Client: The target is RaiA, a ribosome-associated translation inhibitor from Dyella. The site spans a helix, the neighbouring strand and the loop between them, and the binder is a nanobody.

Target: MSFLIEVSFLDMRPSKALYEDISRHALQLEHFAPTLTDCRITVRHTEARHRTGNHYRVLARVSLPGAQFEARRETGNDTHADVHVAVRDTFAALRRQLQDFLQVRRGEVKHHERPDAR

Starting binder: QVQLVETGGGLVQTGGSLRLSCKASGRTSDIIAMGWFRQAPGKERDFVAKIWWSDGDTTYADSVKGRFTISRDNASNMVYLLMNNLKPEDTAVYYCAAVGFNGVGRTTYRPFQYWGQGTQVTVSS

The predicted pose of the binder on its target:
Amino acid sequence: MSFLIEVSFLDMRPSKALYEDISRHALQLEHFAPTLTDCRITVRHTEARHRTGNHYRVLARVSLPGAQFEARRETGNDTHADVHVAVRDTFAALRRQLQDFLQVRRGEVKHHERPDAR
Amino acid sequence: QVQLVETGGGLVQTGGSLRLSCKASGRTSDIIAMGWFRQAPGKERDFVAKIWWSDGDTTYADSVKGRFTISRDNASNMVYLLMNNLKPEDTAVYYCAAVGFNGVGRTTYRPFQYWGQGTQVTVSS
């Protein structure tokens, strides 16, 4: 298995719970798309300008031969539960992009040419 | 660092059962998942089963579903593989493996970073 995962925590303490959650989602995505070569996830803490809580931004990128996809989400509330939702939603967006790409590669959608992401 | 040691391998007849054990030592608080892989002579190492440390959620390879059970004891840092209804094609070296979290701000890893040295399971006809 040559799939690489990179997890980065910016402006926050690294979180074992988030690391596990990210690892689960990445492995599920690799199972869906075995040609994935890497998955890179960044979780960034930012200040809540008008609230007392925390705000998080999740960015993820996945790569496979000939293509790369990105997704990002921000928390809608200043709680830790919301960062796990943002992670889930980020990976859901990546999965939809992968599904669309794989359907085009097989010629199952109305696009007439293969995506080229070199 | 996390060290893993497998025990419980041996010779068993077709239809028999074995229970493999894996003890983790070292920085065991870093573990987030453990699992079992196997390698038959001349073949690539294959996934068998894994278990997530926080909630006990499990995944199995299709070839072992219904026959093998992975379980864990977080207090003793043990993971087990109960293998029932063994077949000659289950003959392999079985490896315990773990996924770890090291607490640093940026980590790049292949899934399952830590490996034991393996224990032989031989299933005779």

Consultant: Every structure and effect discussed here is a prediction, and none comes from measurement. Residues are numbered sequentially along each chain. The binder's CDR3 pairs with the target's strand through backbone hydrogen bonds, while CDR1 and CDR2 face the helix.

Client: In CDR3, T107 pairs with the backbone of target V7 and rests against target Y19. Would T107→I be an upgrade?

Consultant: No, a predicted downgrade. Isoleucine keeps those contacts, and binder T108 now meets target L4, so the contacts don't explain the loss. The starting design remains the parent, the best so far, on which mutations are made.

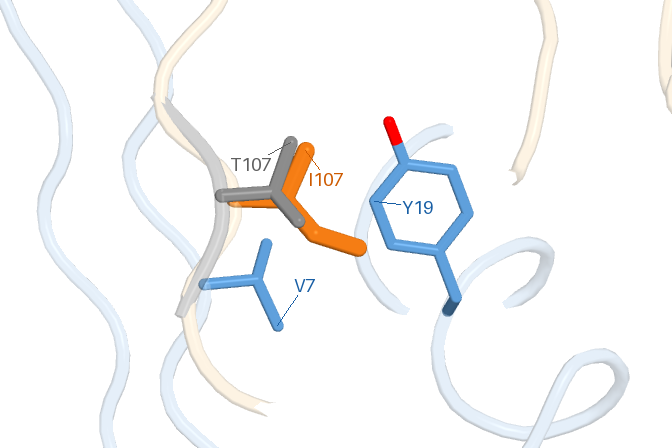
T107→I beside target V7 and Y19, with the old side chain gray, the new one orange and the target's residues blue. Only one of the repeated predictions is pictured each time, with dashes for its possible hydrogen bonds; the description keeps to bonds found in a majority of the models.

Client: Binder D55 and D57 form salt bridges with target R24, and G105 pairs with the backbone of target F9. Binder R106 bridges to target E6 and lies against the target's S8, near its R40. Do D55→W, D57→Y, G105→H and R106→Y together weaken the interaction?

Consultant: Yes, predicted binding is far weaker, and no reliable pose emerges. Losing the salt bridges is a plausible cause, but no single mutation can be blamed.

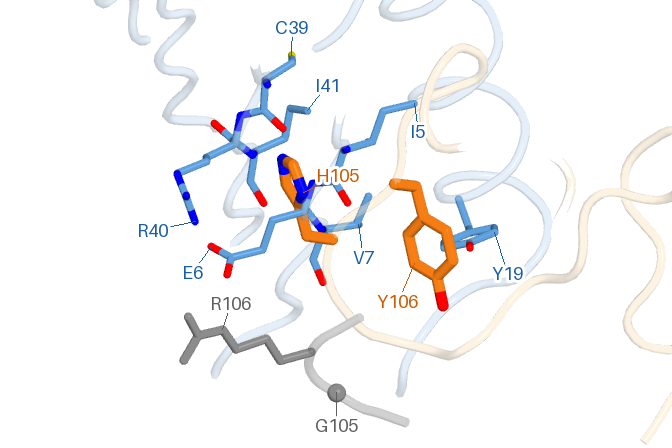
R106→Y and G105→H, laid onto the parent's pose, near target E6, V7, Y19 and R40.

Client: In CDR2, W52 lies across the target's E20, S23, R24 and L27. Tell me whether W52→K affects binding.

Consultant: It seems to: modelled binding weakens greatly, and the binder's placement becomes uncertain. Lysine probably cannot cover the helix as the broad indole does, and it would bring positive charge near target R24.

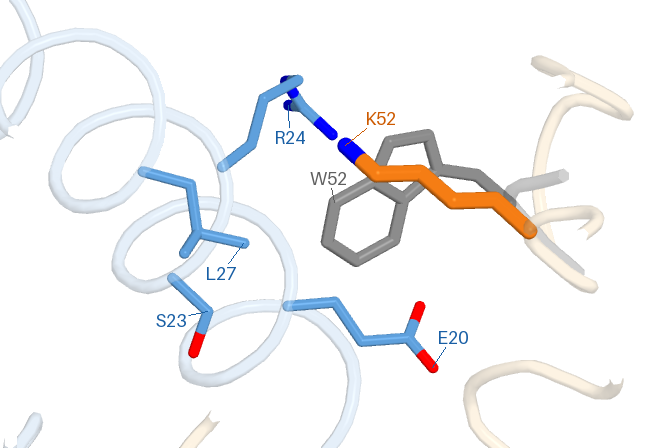
W52→K with target E20, S23, R24 and L27.

Client: Consider S54→R, at a CDR2 serine that hydrogen-bonds to target E20. Does it raise, lower or preserve binding?

Consultant: It roughly preserves predicted binding. The arginine lies against target E20 and forms a salt bridge with it, but also approaches target R24, so attraction and repulsion may cancel.

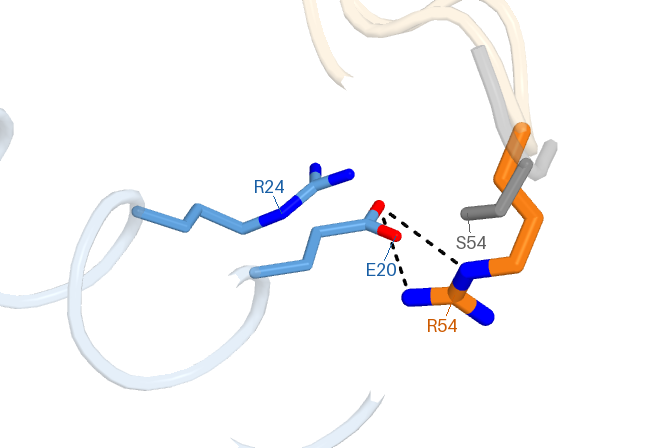
S54→R with target E20 and R24.

Client: G103 in CDR3 only grazes target P14. What's the verdict on G103→V?

Consultant: Unfavourable, with weaker computed binding. Valine finds no lasting contact with the target, and the loop may need glycine's backbone freedom.

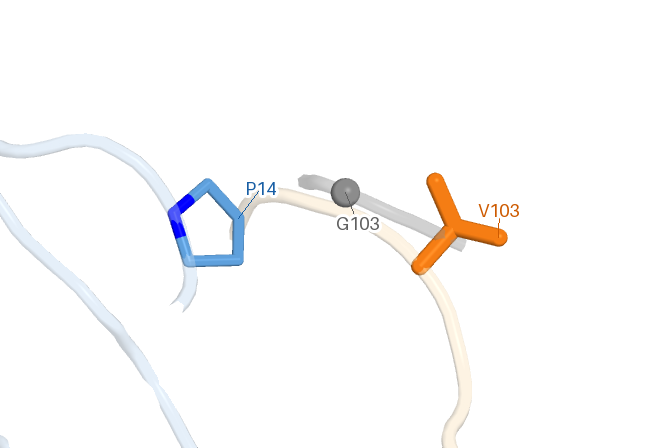
G103→V with target P14.

Client: Y109 in CDR3 pairs with the backbone of target I5, packs against the target's I5 and Y19, and hydrogen-bonds to its S23. Is Y109→R harmful or helpful?

Consultant: Helpful, by prediction, and this design becomes the parent. Arginine keeps only the backbone pairing. Binder F101 gains contact with target F9, while binder G100 loses its hydrogen bond to target Y19 and binder R110 leaves target L4. These changes offer no clear reason for the gain.

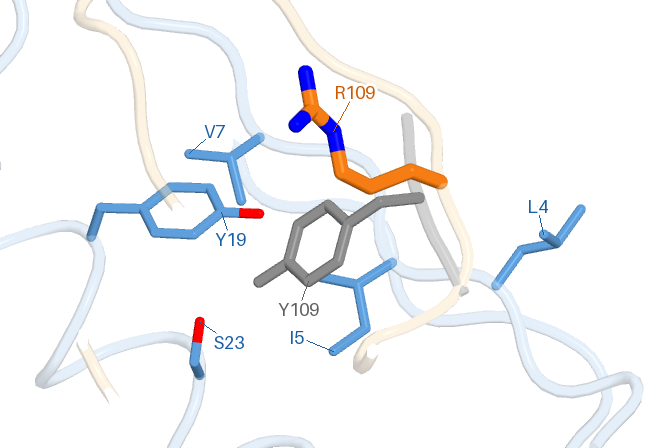
Y109→R with target L4, I5, V7, Y19 and S23.

Client: I32 in CDR1 nestles against the target's K16, Y19 and E20. Suppose someone swaps in I32→K. Is that an upgrade?

Consultant: No, a large predicted downgrade, with no dependable pose. The spot probably suits a compact nonpolar group, and lysine would put a like charge beside target K16.

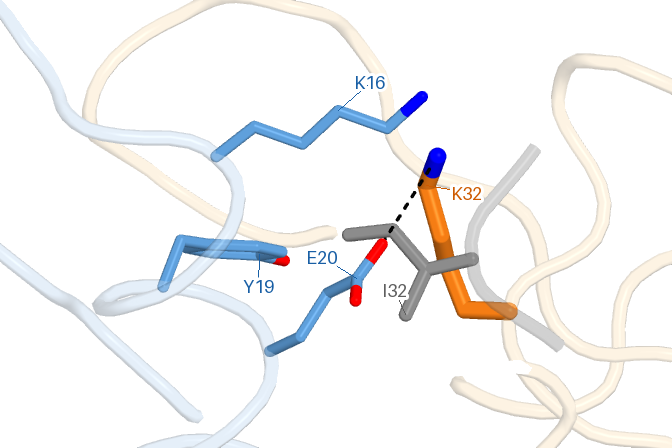
I32→K with target K16, Y19 and E20.

Client: V99 in CDR3 has no stable contact with the target. Does V99→M weaken the interaction?

Consultant: No, the modelled interaction tightens, and the mutation joins Y109→R in the parent. Methionine brushes the target's S23 and L27, so its longer, flexible chain may fill space that valine cannot reach.

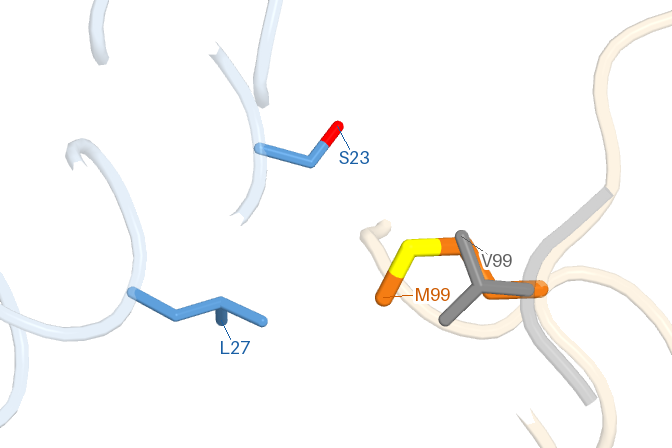
V99→M with target S23 and L27.

Client: Next to it, binder G100 now only skims target Y19. Tell me whether G100→A affects binding.

Consultant: It doesn't appear to in the predictions, so the parent keeps glycine. Alanine skims the same residue, suggesting that a methyl group fits but adds little.

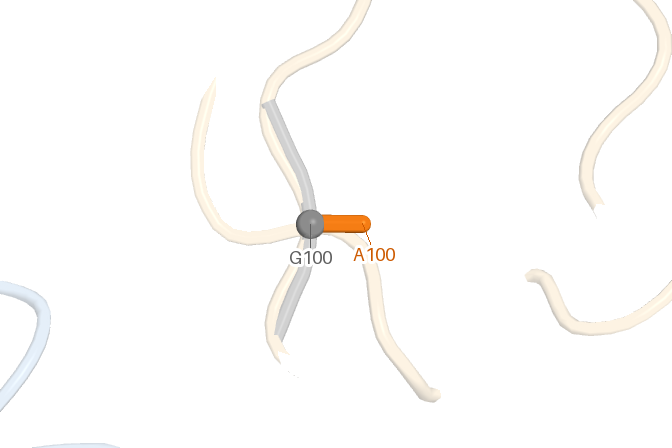
G100→A, with no target residue close enough to be drawn.

Client: Consider D30→S in CDR1, where the aspartate lightly touches target K16. Does binding rise, fall or hold?

Consultant: It is predicted to hold, and the parent stays. Serine's contact is just as light, so the negative charge probably contributes little.

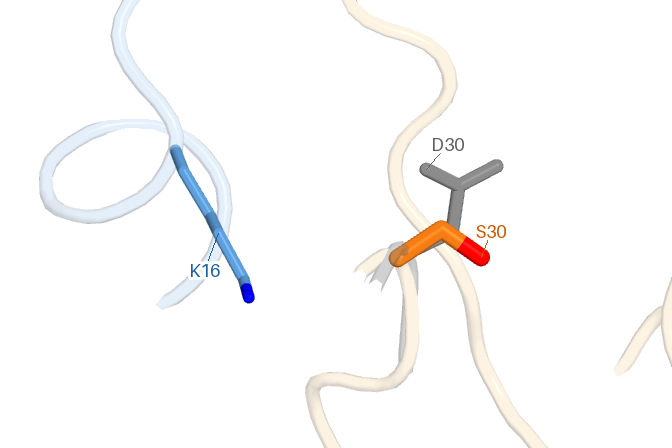
D30→S with target K16.

Client: S29 in CDR1 makes a backbone hydrogen bond to target K16. What's the verdict on S29→G?

Consultant: Neutral, with computed binding about unchanged, so it isn't carried forward. Glycine keeps the bond, which needs no side chain at this position.

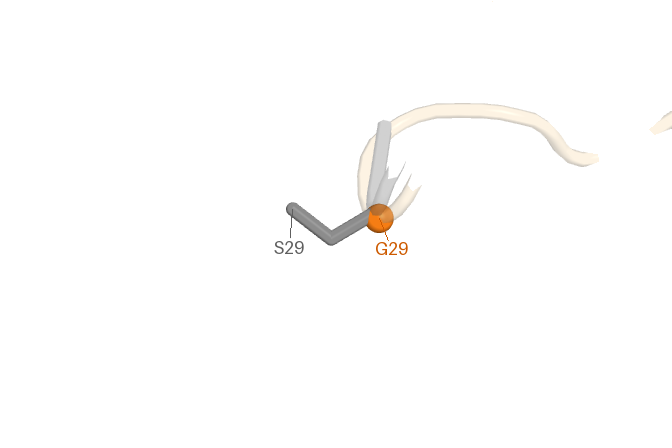
S29→G, with no target residue near enough to be drawn.

Client: Binder M99 brushes the target's S23 and L27. Is M99→E harmful or helpful?

Consultant: Harmful, the predictions suggest. Glutamate hydrogen-bonds to target S23, but the binder's framework residue F37 loses contact with target M1. The new bond may not repay the cost of stripping water from a charge near target L27.

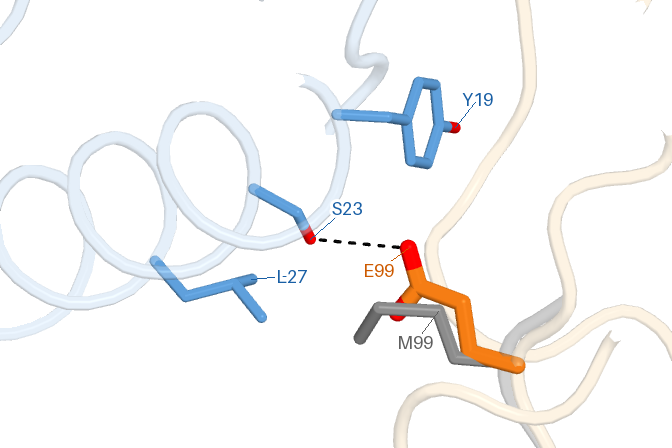
M99→E with target Y19, S23 and L27.

Client: D55 in CDR2 forms a salt bridge with target R24, though it sits near the like-charged target E20. Would D55→I be an upgrade?

Consultant: No, a steep downgrade in expected binding. Isoleucine rests on target R24 and makes a backbone hydrogen bond to target E20, but the salt bridge is gone. Binder M99 gains packing with target L27, and binder T107 with the target's L4 and E6. Meanwhile the binder's F101 and G105 lose target F9, and its F37 loses target M1. The salt bridge may help set the position of the whole binder.

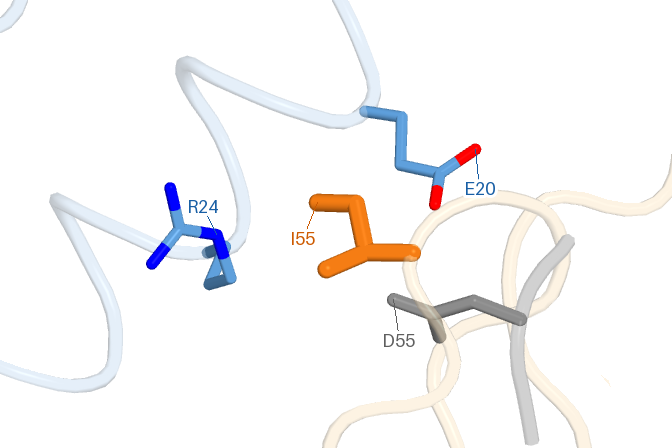
D55→I with target E20 and R24.

Client: F101 in CDR3 sits among the target's F9, P14, S15, K16 and Y19. Does F101→L weaken the interaction?

Consultant: Yes, severely in the predictions, and the binder can no longer be placed reliably. Leucine is also nonpolar, so this niche probably needs the ring's size and flat shape.

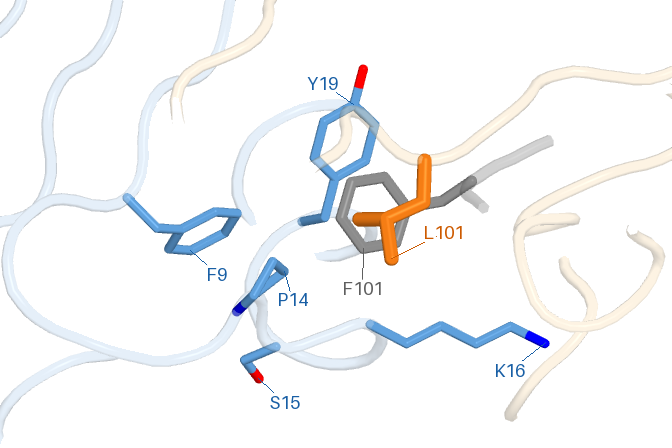
F101→L with target F9, P14, S15, K16 and Y19.

Client: R106 in CDR3 has a salt bridge with target E6 and leans on target S8. Tell me whether R106→S affects binding.

Consultant: It isn't predicted to, and the parent keeps arginine. Serine touches and hydrogen-bonds to target S8, and binder R110 picks up target S2, which may offset the lost bridge.

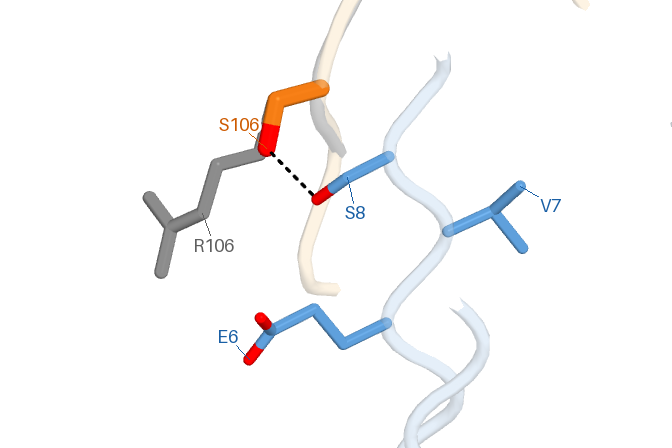
R106→S with target E6, V7 and S8.

Client: Return to binder D55, bridged to target R24 and near target E20. Does D55→K raise, lower or preserve binding?

Consultant: It lowers modelled binding. Lysine puts a positive charge beside target R24. Binder M99 gains packing with target L27, while binder R106 loses it with target S8. Since uncharged isoleucine fares even worse, the lost salt bridge is a likelier shared cause than repulsion.

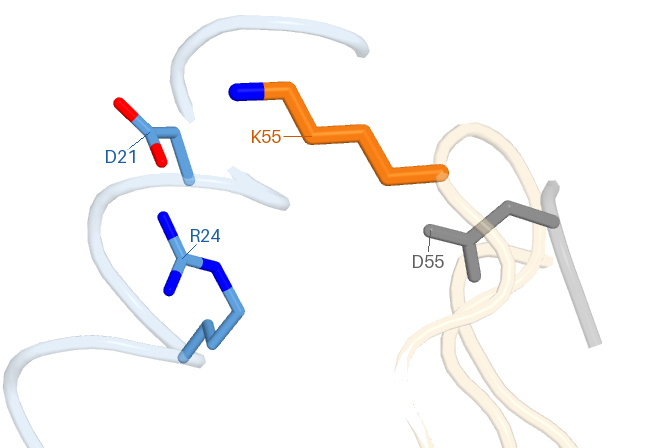
D55→K with target D21 and R24.

Client: A33 in CDR1 and N102 in CDR3 have no lasting target contact. Binder G100 skims target Y19, and binder T107 pairs with the backbone of target V7. Are A33→L, G100→A, N102→S and T107→A together harmful or helpful?

Consultant: Helpful, as computed, and this design becomes the parent. Binder L33 grazes target L27, the binder's A100 and S102 graze target Y19, and its A107 keeps the pairing. The binder's M99, R106 and T108 gain packing with the target's S23, E6 and L4 respectively, while its F101 loses target F9. Small adjustments in fit may add up, but no mutation can take the credit, and G100→A alone is neutral.

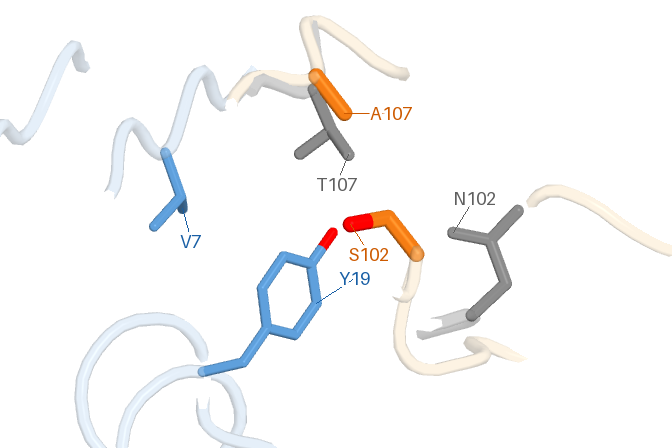
T107→A and N102→S with target V7 and Y19.

Client: The binder's S29 and S54 hydrogen-bond to the target's K16 and E20 respectively. Its W52 covers the helix, and its R106 meets the target's E6 and S8. Is combining S29→W, W52→N, S54→K and R106→Y harmful or helpful?

Consultant: Very harmful, by prediction, with no trustworthy pose. Losing the tryptophan at 52 is a reasonable suspect given W52→K, though this design doesn't isolate it.

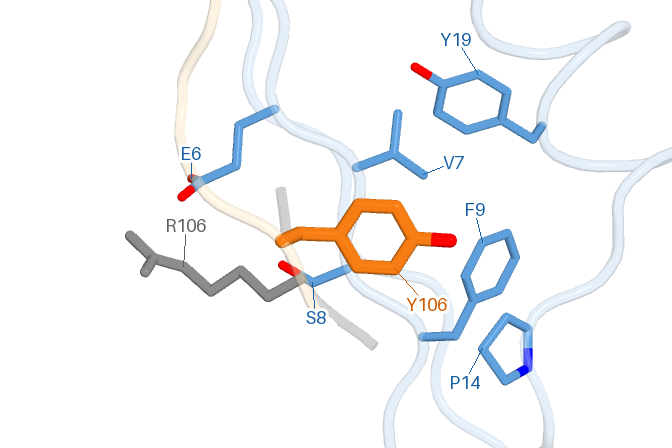
R106→Y with target E6, V7, S8, F9, P14 and Y19.

Client: Which design is best overall?

Consultant: The one carrying A33→L, V99→M, G100→A, N102→S, T107→A and Y109→R. It is predicted to bind far better than the start, with a confidently modelled interface in which binder R109 also hydrogen-bonds to target Y19.

Final binder: QVQLVETGGGLVQTGGSLRLSCKASGRTSDIILMGWFRQAPGKERDFVAKIWWSDGDTTYADSVKGRFTISRDNASNMVYLLMNNLKPEDTAVYYCAAMAFSGVGRATRRPFQYWGQGTQVTVSS

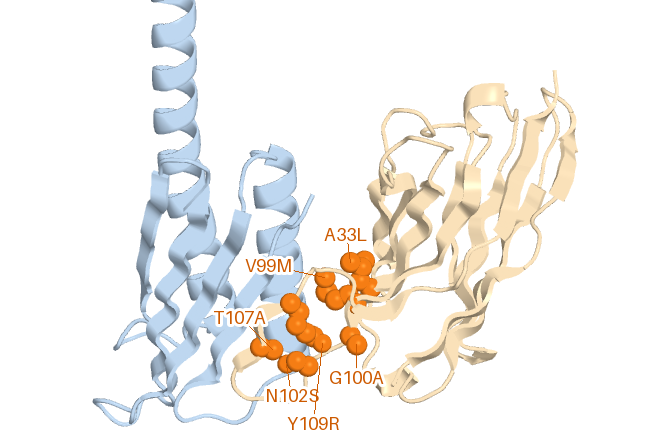
The whole final complex, with the target pale blue, the binder pale orange and side chains that differ from the start as orange spheres.

Client: So what does this target want from a binder?

Consultant: The predictions favour well-fitted nonpolar side chains at the binder's core positions: tryptophan at 52 across the helix, phenylalanine at 101 against the loop, and isoleucine at 32 beside target Y19. They also favour aspartate at 55, facing target R24. Binder D57 bridges to the same arginine, but is never changed alone.

In CDR3, positions 105, 107 and 109 pair with the target's strand through their backbones. Side chains still matter there: arginine beats tyrosine at 109, and at 107 threonine beats isoleucine, while the best design has alanine. Near the helix, methionine is preferred at 99. Binder positions 29, 30, 54, 100 and 106 tolerate the single mutations tried.

The predictions argue against lysine at 32 or 52, glutamate at 99, valine in place of glycine at 103, and giving up either the ring at 101 or the negative charge at 55.